Client: The target is exosome complex component Rrp4 from Methanocella: MDMEREIVVPGDMLGEDPKLAGIGTYVQDGRVYSANYGLVDRRTNIKVIPLSGRYIPARGDLVIGKIVDMTFSNWFADINSPYEGMLHISEFPERVDPANMGKYLHIGELIIARVEDVDPTMKVELTMRDEHLRILKQGRVIDISHVKIPRVIGRNGSMISMLKKDLNVSIFVGQNGRIWMKGDDKYVDLAIRTVFKIEREAHTSGLTDKIKEYISTELEQLRNTT

The starting nanobody, numbered sequentially, is: QVQLVESGGGSVQAGGSLRLSCAASGSTRRLNKMGWFRQAPGKEREGVAALNINSGSTYYADSVKGRFTVSLDNAKNTVYLQMNSLKPEDTALYYCAAGPGFKKGTLDLLYFDYWGQGTQVTVSA

Here is the predicted structure of the unmutated complex.
């Protein structure tokens, strides 16, 4: 089957039986249309599964997760995805006493983790047993569209390096669209505004120069007021 | 909350067979591995057999390979342990266990979050 025949865009007509309309579709004038850019599935009814939007975990991804649940031997994390991440106690960087898991990580804490493995049913195992994987105790986290993360990083890390250096802030960029930042509040505020500007303007030409000029102007203003 | 209920234990002569069942109920969406452990008097609990619910992959302790078979009925959320060629050394309290992990080849207690009450298997000489 040709893969391109299964991809649809918003407004594509998918069928003429409104009783079959399912997730990702709408009915107009007795016909079924796609509401999304995605893959059509017609097995039981007509559904469109989005190709974009939500982050889908893949092995090797570095993510920022939020602990949302805890069992006898596992923490579960929201990883900004339809699929939750599981962190087994053996994947924590210290030896964990199972009777005291909450002392090491509690619900609500943020972590940097790597996607260790993903099974065919989208069960996601995380690890923190690798370089730079840790608990985020301080700083601020924002969310952007995960598809814009490459623009925030820039070619050879040029954009993210400029943000770190010019603003003197620590930044970690999760592939799940979460970005952690730490430093002086006013420079972190500027870093946050700059990241949203990059996201908003991601498709424009000359963005790196525009962002460099924006940062320079805003830094002059901050220094004059301090 | 997951509940595991074992059944099918009992007494049998050496060389005989038994089939254990374990039904899982409750909030089972995170389950990905089910299996069997056993504990003989005075000994530590040890892994016997397990399977991955999604892939169907199975794992056995060396002491039971070729004699025991673990299988799954997905429609009933039930795992079975078919025990053939039973020996007096197989006498133990058998526990059903379940957990969310999918890592291969481990019968380690730490990968199983939920446990049944156990069913006794006694094999007479």
């Amino acid at each position: 089957m040709d893969m391109e025949r299964e991809i649809v865009v918003p407004g594509d007509m998918l069928g003429e039986d409104p009783k079959l309309a399912g997730i990702g579709t709408y009915v107009q004038d007795g016909r079924v249309y796609s509401a999304n850019y995605g893959l059509v599935d017609r097995r039981t009814n007509i559904k469109v599964i989005p190709l974009s939007g939500r982050y889908i975990p893949a092995r090797g991804d570095l993510v920022i997760g939020k602990i949302v649940d805890m069992t006898f031997s596992n923490w579960f994390a929201d990883i900004n995805s339809p699929y939750e991440g599981m962190l087994h106690i053996s994947e924590f960087p210290e030896r964990v006493d199972p009777a005291n898991m909450g002392k090491y990580l509690h619900i609500g804490e943020l972590i940097i983790a790597r996607v260790e493995d993903v099974d065919p049913t989208m069960k996601v195992e995380l690890t923190m047993r690798d370089e730079h994987l840790r608990i985020l105790k301080q700083g601020r986290v924002i969310d952007i569209s995960h598809v814009k993360i490459p623009r925030v990083i820039g070619r050879n890390g040029s954009m993210i390096s400029m943000l770190k250096k010019d603003l003197n802030v620590s930044i970690f960029v999760g592939q799940n669209g979460r970005i952690w930042m730490k430093g002086d509040d006013k420079y972190v505020d500027l870093a946050i505004r700059t990241v949203f500007k990059i996201e908003r303007e991601a498709h424009t030409s000359g963005l790196t120069d525009k962002i460099k000029e924006y940062i320079s102007t805003e830094l002059e203003q901050l220094r004059n007021t301090t | 909350q997951v509940q595991l209920v074992e059944s099918g234990g009992g007494s049998v002569q050496a060389g005989g067979s038994l089939r254990l069942s374990c039904a899982a109920s409750g909030s089972t969406r995170r389950l990905n591995k089910m299996g069997w452990f056993r504990q003989a008097p005075g000994k530590e609990r040890e892994g016997v057999a397990a399977l991955n619910i999604n892939s169907g992959s199975t794992y056995y302790a060396d002491s039971v390979k070729g004699r025991f078979t673990v299988s799954l009925d997905n429609a009933k959320n039930t795992v079975y342990l078919q025990m053939n060629s039973l020996k007096p050394e197989d006498t133990a309290l058998y526990y059903c266990a379940a957990g969310p992990g999918f890592k291969k080849g481990t019968l380690d207690l730490l990968y199983f979050d939920y446990w049944g009450q156990g069913t006794q298997v006694t094999v007479s000489a």

Consultant: Every structure and binding change here is a computational prediction, unconfirmed by measurement.

Client: The binder's Asn54 hydrogen-bonds to target Thr121, and its Leu110 backbone to target Ser73 and His88. Could you check whether Asn54Asp/Leu110Gly gives the target a stronger partner?

Consultant: No, a roughly equivalent one is predicted, so the starting design remains our template. Asp54 keeps its bond and gains a salt bridge to target Lys123, perhaps offset by repulsion from target Asp119. Gly110 retains only the His88 bond.

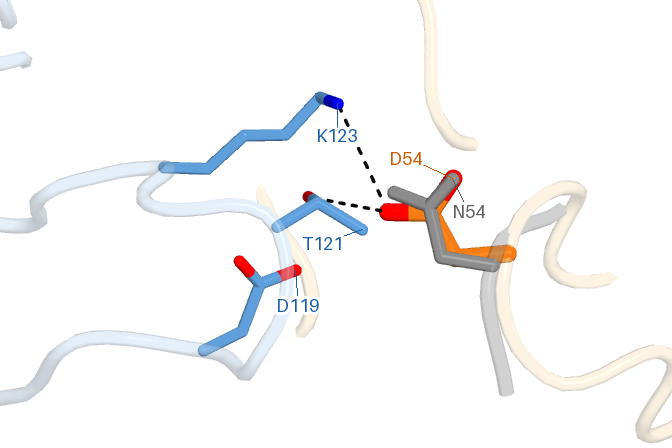
Asn54Asp, old side chain gray and new orange, with target Asp119, Thr121 and Lys123 in blue. These views use one predicted model apiece and draw its polar contacts as dashes; a bond that most other predictions lack is treated as absent in the text.

Client: Binder Asn32 hydrogen-bonds to target Asp119, while Phe112 grazes target Phe72. Estimate whether Asn32Pro/Phe112Ile improves, impairs or maintains binding.

Consultant: It likely impairs binding severely, and no reliable pose emerges. Proline cannot form that bond and may distort CDR1, but either mutation could be responsible.

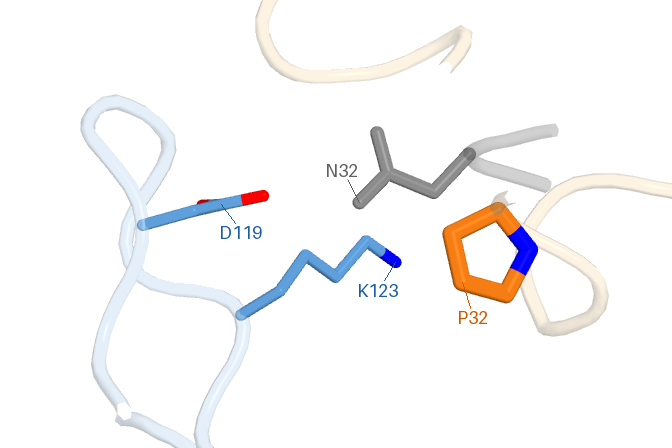
Asn32Pro with target Asp119 and Lys123.

Client: Gly101, in CDR3, lightly brushes target Met86 and Glu125. Does the nanobody bind better with Gly101Lys?

Consultant: No, predicted binding is worse. The pose is uncertain, but there may be little room for a side chain, even with an opposite charge nearby.

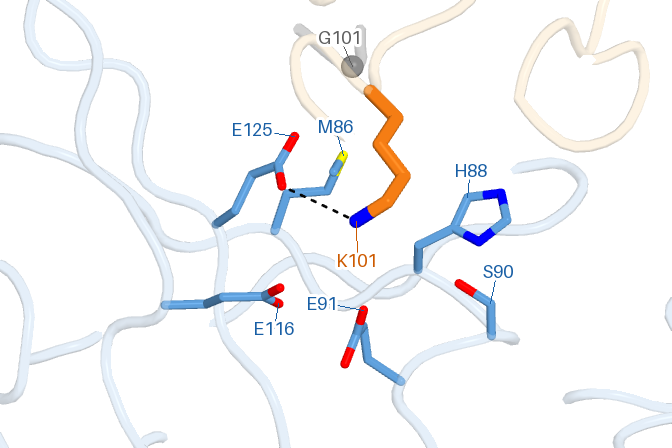
Gly101Lys with target Met86, His88 and Glu125.

Client: Binder Asp113 hydrogen-bonds to target Thr71 and Ser73, including the latter's backbone. Would Asp113Gln disrupt binding?

Consultant: Yes, weaker binding is expected, with no dependable pose. A short carboxylate probably accepts this target loop's hydrogen bonds better than a longer, neutral amide.

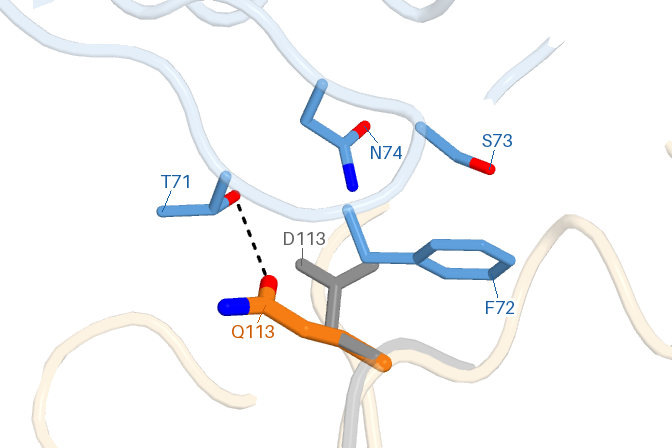
Asp113Gln with the target's Thr71 to Asn74 stretch.

Client: Binder Pro100 rests against target Phe76 and Met86. Does Pro100Trp/Asp113Asn, which also alters that hydrogen-bonding aspartate, sacrifice binding strength?

Consultant: Yes, computed strength drops, and the binder's placement is unclear. Tryptophan may be too bulky, and asparagine removes the charge as glutamine does; this round cannot separate the effects.

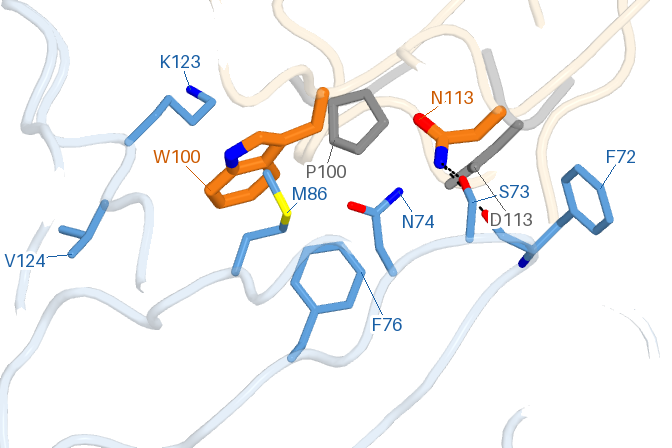
Pro100Trp/Asp113Asn with target Ser73, Phe76 and Met86.

Client: Binder Arg30 forms salt bridges with target Asp69 and Glu84 and lies against target Phe76; Gly101 makes only glancing contact. Claim: Arg30Ile/Gly101His binds better than the template. Agree or disagree?

Consultant: Disagree; it is predicted to bind far worse. Without a trustworthy pose, I can only suspect lost charge pairing, crowding at 101, or both.

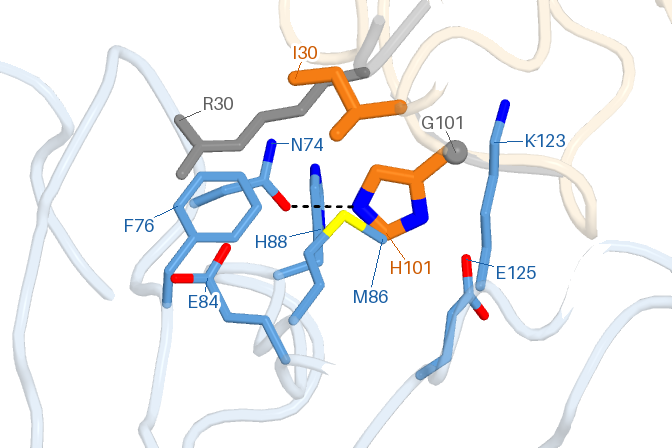
Arg30Ile/Gly101His with target Phe76, Glu84, Met86 and Glu125.

Client: Binder Asn54 bonds to target Thr121, and Phe112 skims target Phe72. Could you check whether Asn54Ser/Phe112Tyr makes a stronger partner?

Consultant: Yes, a stronger one is predicted, and it becomes the template. Ser54 hydrogen-bonds to target Asp119 while still touching Thr121, and Tyr112 only skims Phe72. Binder Asn32 now leans on target Lys123, and Leu110 on target His88, though Lys103 nears the target's like-charged Arg59. A small, neutral hydroxyl plausibly suits Asp119, but neither mutation can be credited alone.

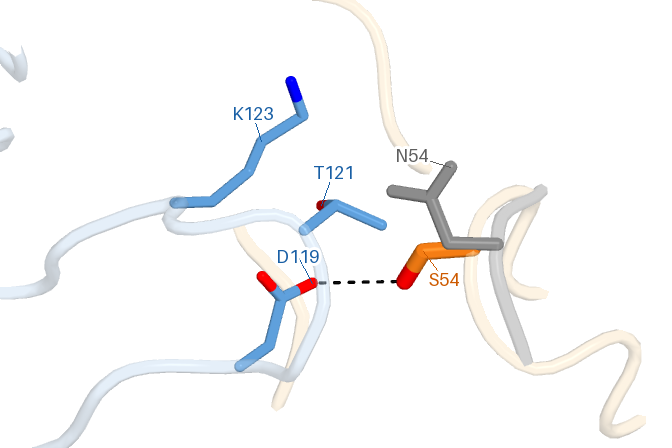
Asn54Ser with target Asp119, Thr121 and Lys123.

Client: Since Tyr112 hardly reaches target Phe72, what is your estimate for Tyr112Val?

Consultant: It likely impairs binding. Valine grazes target Phe72 and Ser73, while binder Phe102 loses its packing against target Val118 and its backbone bond to target Glu125. An aromatic ring at 112 may therefore support the shape of CDR3.

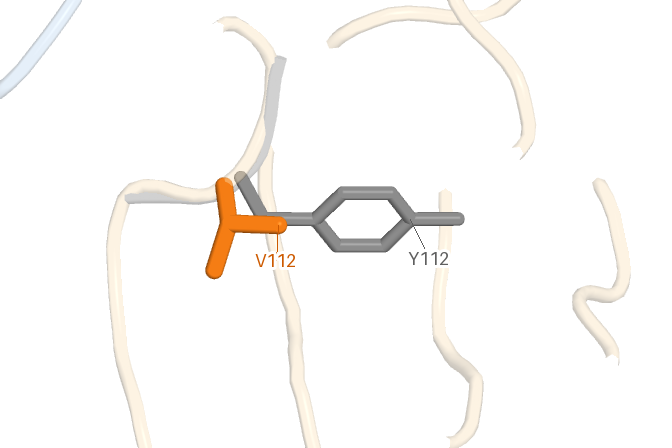
Tyr112Val, with no target residue close enough to draw.

Client: Binder Asn32 sits against target Lys123. Is binding better with Asn32Tyr?

Consultant: No, it is modelled as far worse, without a credible pose. The large ring may not fit where the small amide does.

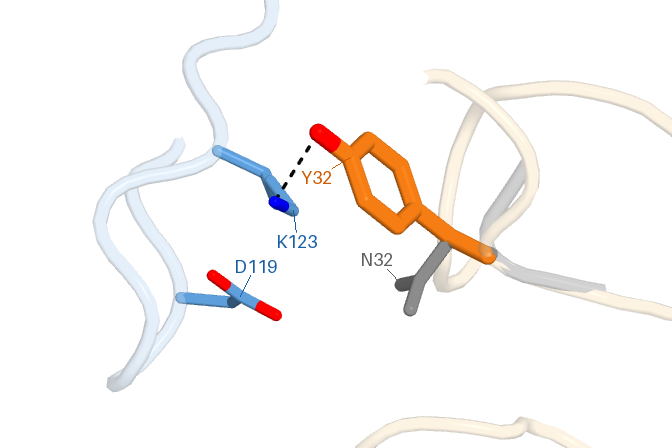
Asn32Tyr with target Asp119 and Lys123.

Client: Binder Leu31 scarcely meets target Lys123. Would Leu31Ile disrupt binding?

Consultant: No, predicted binding looks undisturbed, and the template keeps leucine. Ile31 makes no lasting target contact, which may explain the tolerance for a similar hydrophobic side chain.

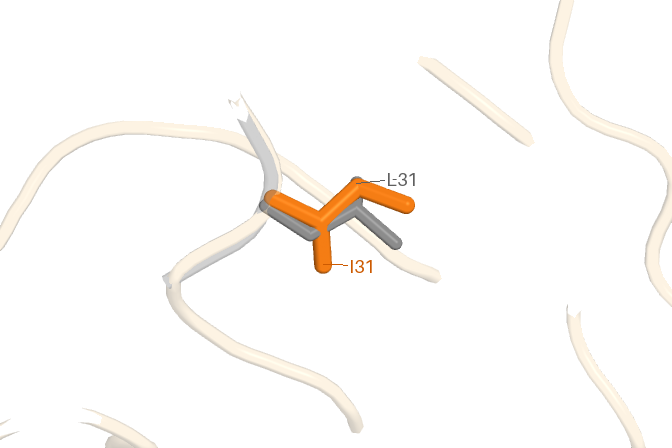
Leu31Ile, with no target residue near enough to show.

Client: Binder Arg30 pairs with target Asp69 and Glu84, and Pro100 nestles against target Phe76 and Met86. Does Arg30Leu/Pro100Phe sacrifice strength?

Consultant: Yes, a large loss is predicted, and no convincing pose results. Leucine cannot form salt bridges, and phenylalanine may overfill proline's space or loosen the loop. Either could account for it.

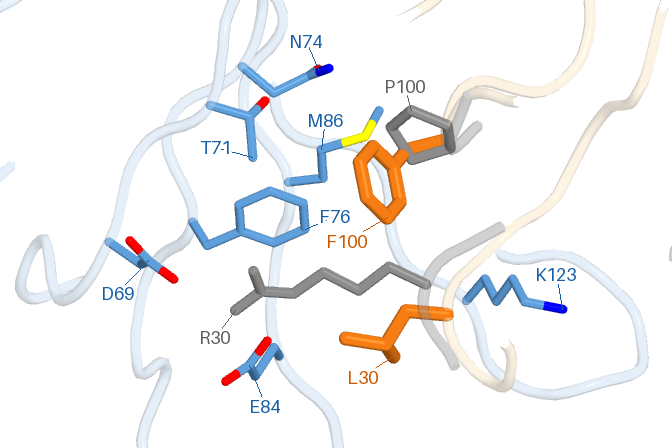
Arg30Leu/Pro100Phe with target Asp69, Phe76, Glu84 and Met86.

Client: Binder Arg29 pairs with target Glu84 and makes a backbone bond to target Lys123. Binder Phe102 lies across target Asp117, Val118, Asp119, Lys123 and Glu125. Claim: Arg29Lys/Phe102Lys beats the template. Agree?

Consultant: Disagree; computed binding is worse. Lys29 loses the salt bridge and merely brushes Lys123. Lys102 gains a salt bridge to Asp117 but covers less of these strands. The new charge pair apparently cannot repay the combined losses.

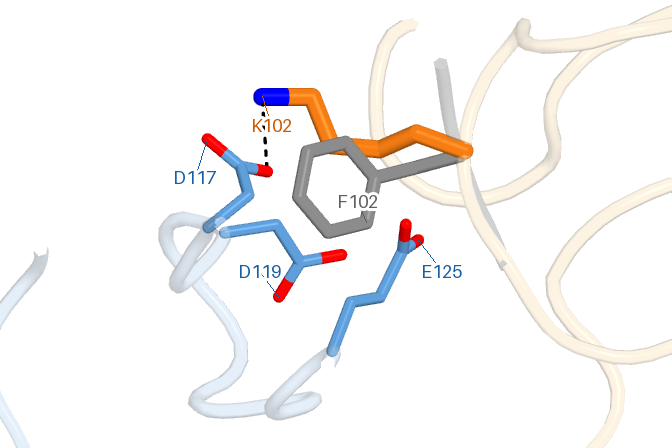
Phe102Lys, with the old binder laid onto the new pose, beside target Asp117, Asp119 and Glu125.

Client: Binder Lys103 forms a salt bridge with target Asp117 but sits near target Arg59. Could you check whether Lys103Arg gives a stronger partner?

Consultant: Yes, it is predicted to be stronger and becomes the template. Arg103 forms salt bridges with target Glu91, Glu116 and Glu125, adds a backbone bond to Glu125, and avoids Arg59. Its broad guanidinium group probably spans this acidic cluster better than lysine's single amine.

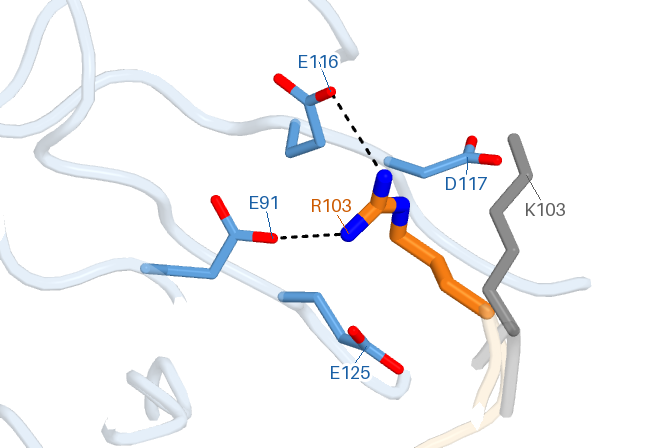
Lys103Arg, with the old binder laid onto the new pose, among target Glu91, Glu116, Asp117 and Glu125.

Client: Binder Gly101 still grazes target Met86 and Glu125, and Lys104 pairs with target Glu91. Estimate the effect of Gly101His/Lys104Ser.

Consultant: It likely impairs binding greatly. His101 hydrogen-bonds to target Asn74 and Glu125 and presses against target Met86 and His88. However, Ser104 loses the salt bridge, and binder Arg103 loses its Glu116 packing and Glu125 backbone bond. Histidine may displace the loop, consistent with every round that enlarges 101, though the lost charge could also matter.

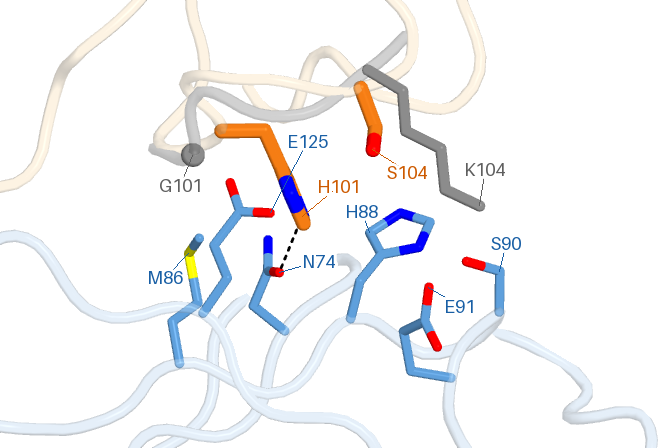
Gly101His/Lys104Ser with target Asn74, Met86, His88, Glu91 and Glu125.

Client: Which design comes out best overall?

Consultant: Asn54Ser/Lys103Arg/Phe112Tyr, predicted to bind far better than the start, with moderate confidence in its interface: QVQLVESGGGSVQAGGSLRLSCAASGSTRRLNKMGWFRQAPGKEREGVAALNISSGSTYYADSVKGRFTVSLDNAKNTVYLQMNSLKPEDTALYYCAAGPGFRKGTLDLLYYDYWGQGTQVTVSA

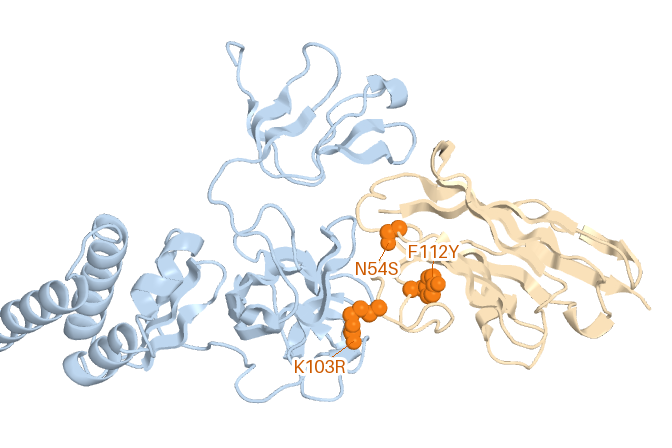
The final complex, target pale blue and binder pale orange, with mutated side chains as orange spheres.

Client: What does this target want from a binder?

Consultant: The predictions favor positive charges facing its acidic patches: binder Arg29 and Arg30 toward target Glu84 and Asp69, Arg103 among the clustered glutamates, and Lys104 at target Glu91. They also favor the binder's compact Pro100 against hydrophobic residues, aromatic Phe102 across the strands, and acidic Asp113 at the target's Thr71 to Asn74 stretch. The binder's Leu110 backbone and Tyr111 hold target His88 and Ser90, while small polar residues suit binder positions 32 and 54, and an aromatic suits 112.

They disfavor enlarging binder positions 32, 100 or 101, neutralizing Asp113, or trading Arg30 for a hydrophobic residue. The evidence at 29, 30, 54, 100, 102 and 104 comes only from paired mutations, so those preferences are less certain.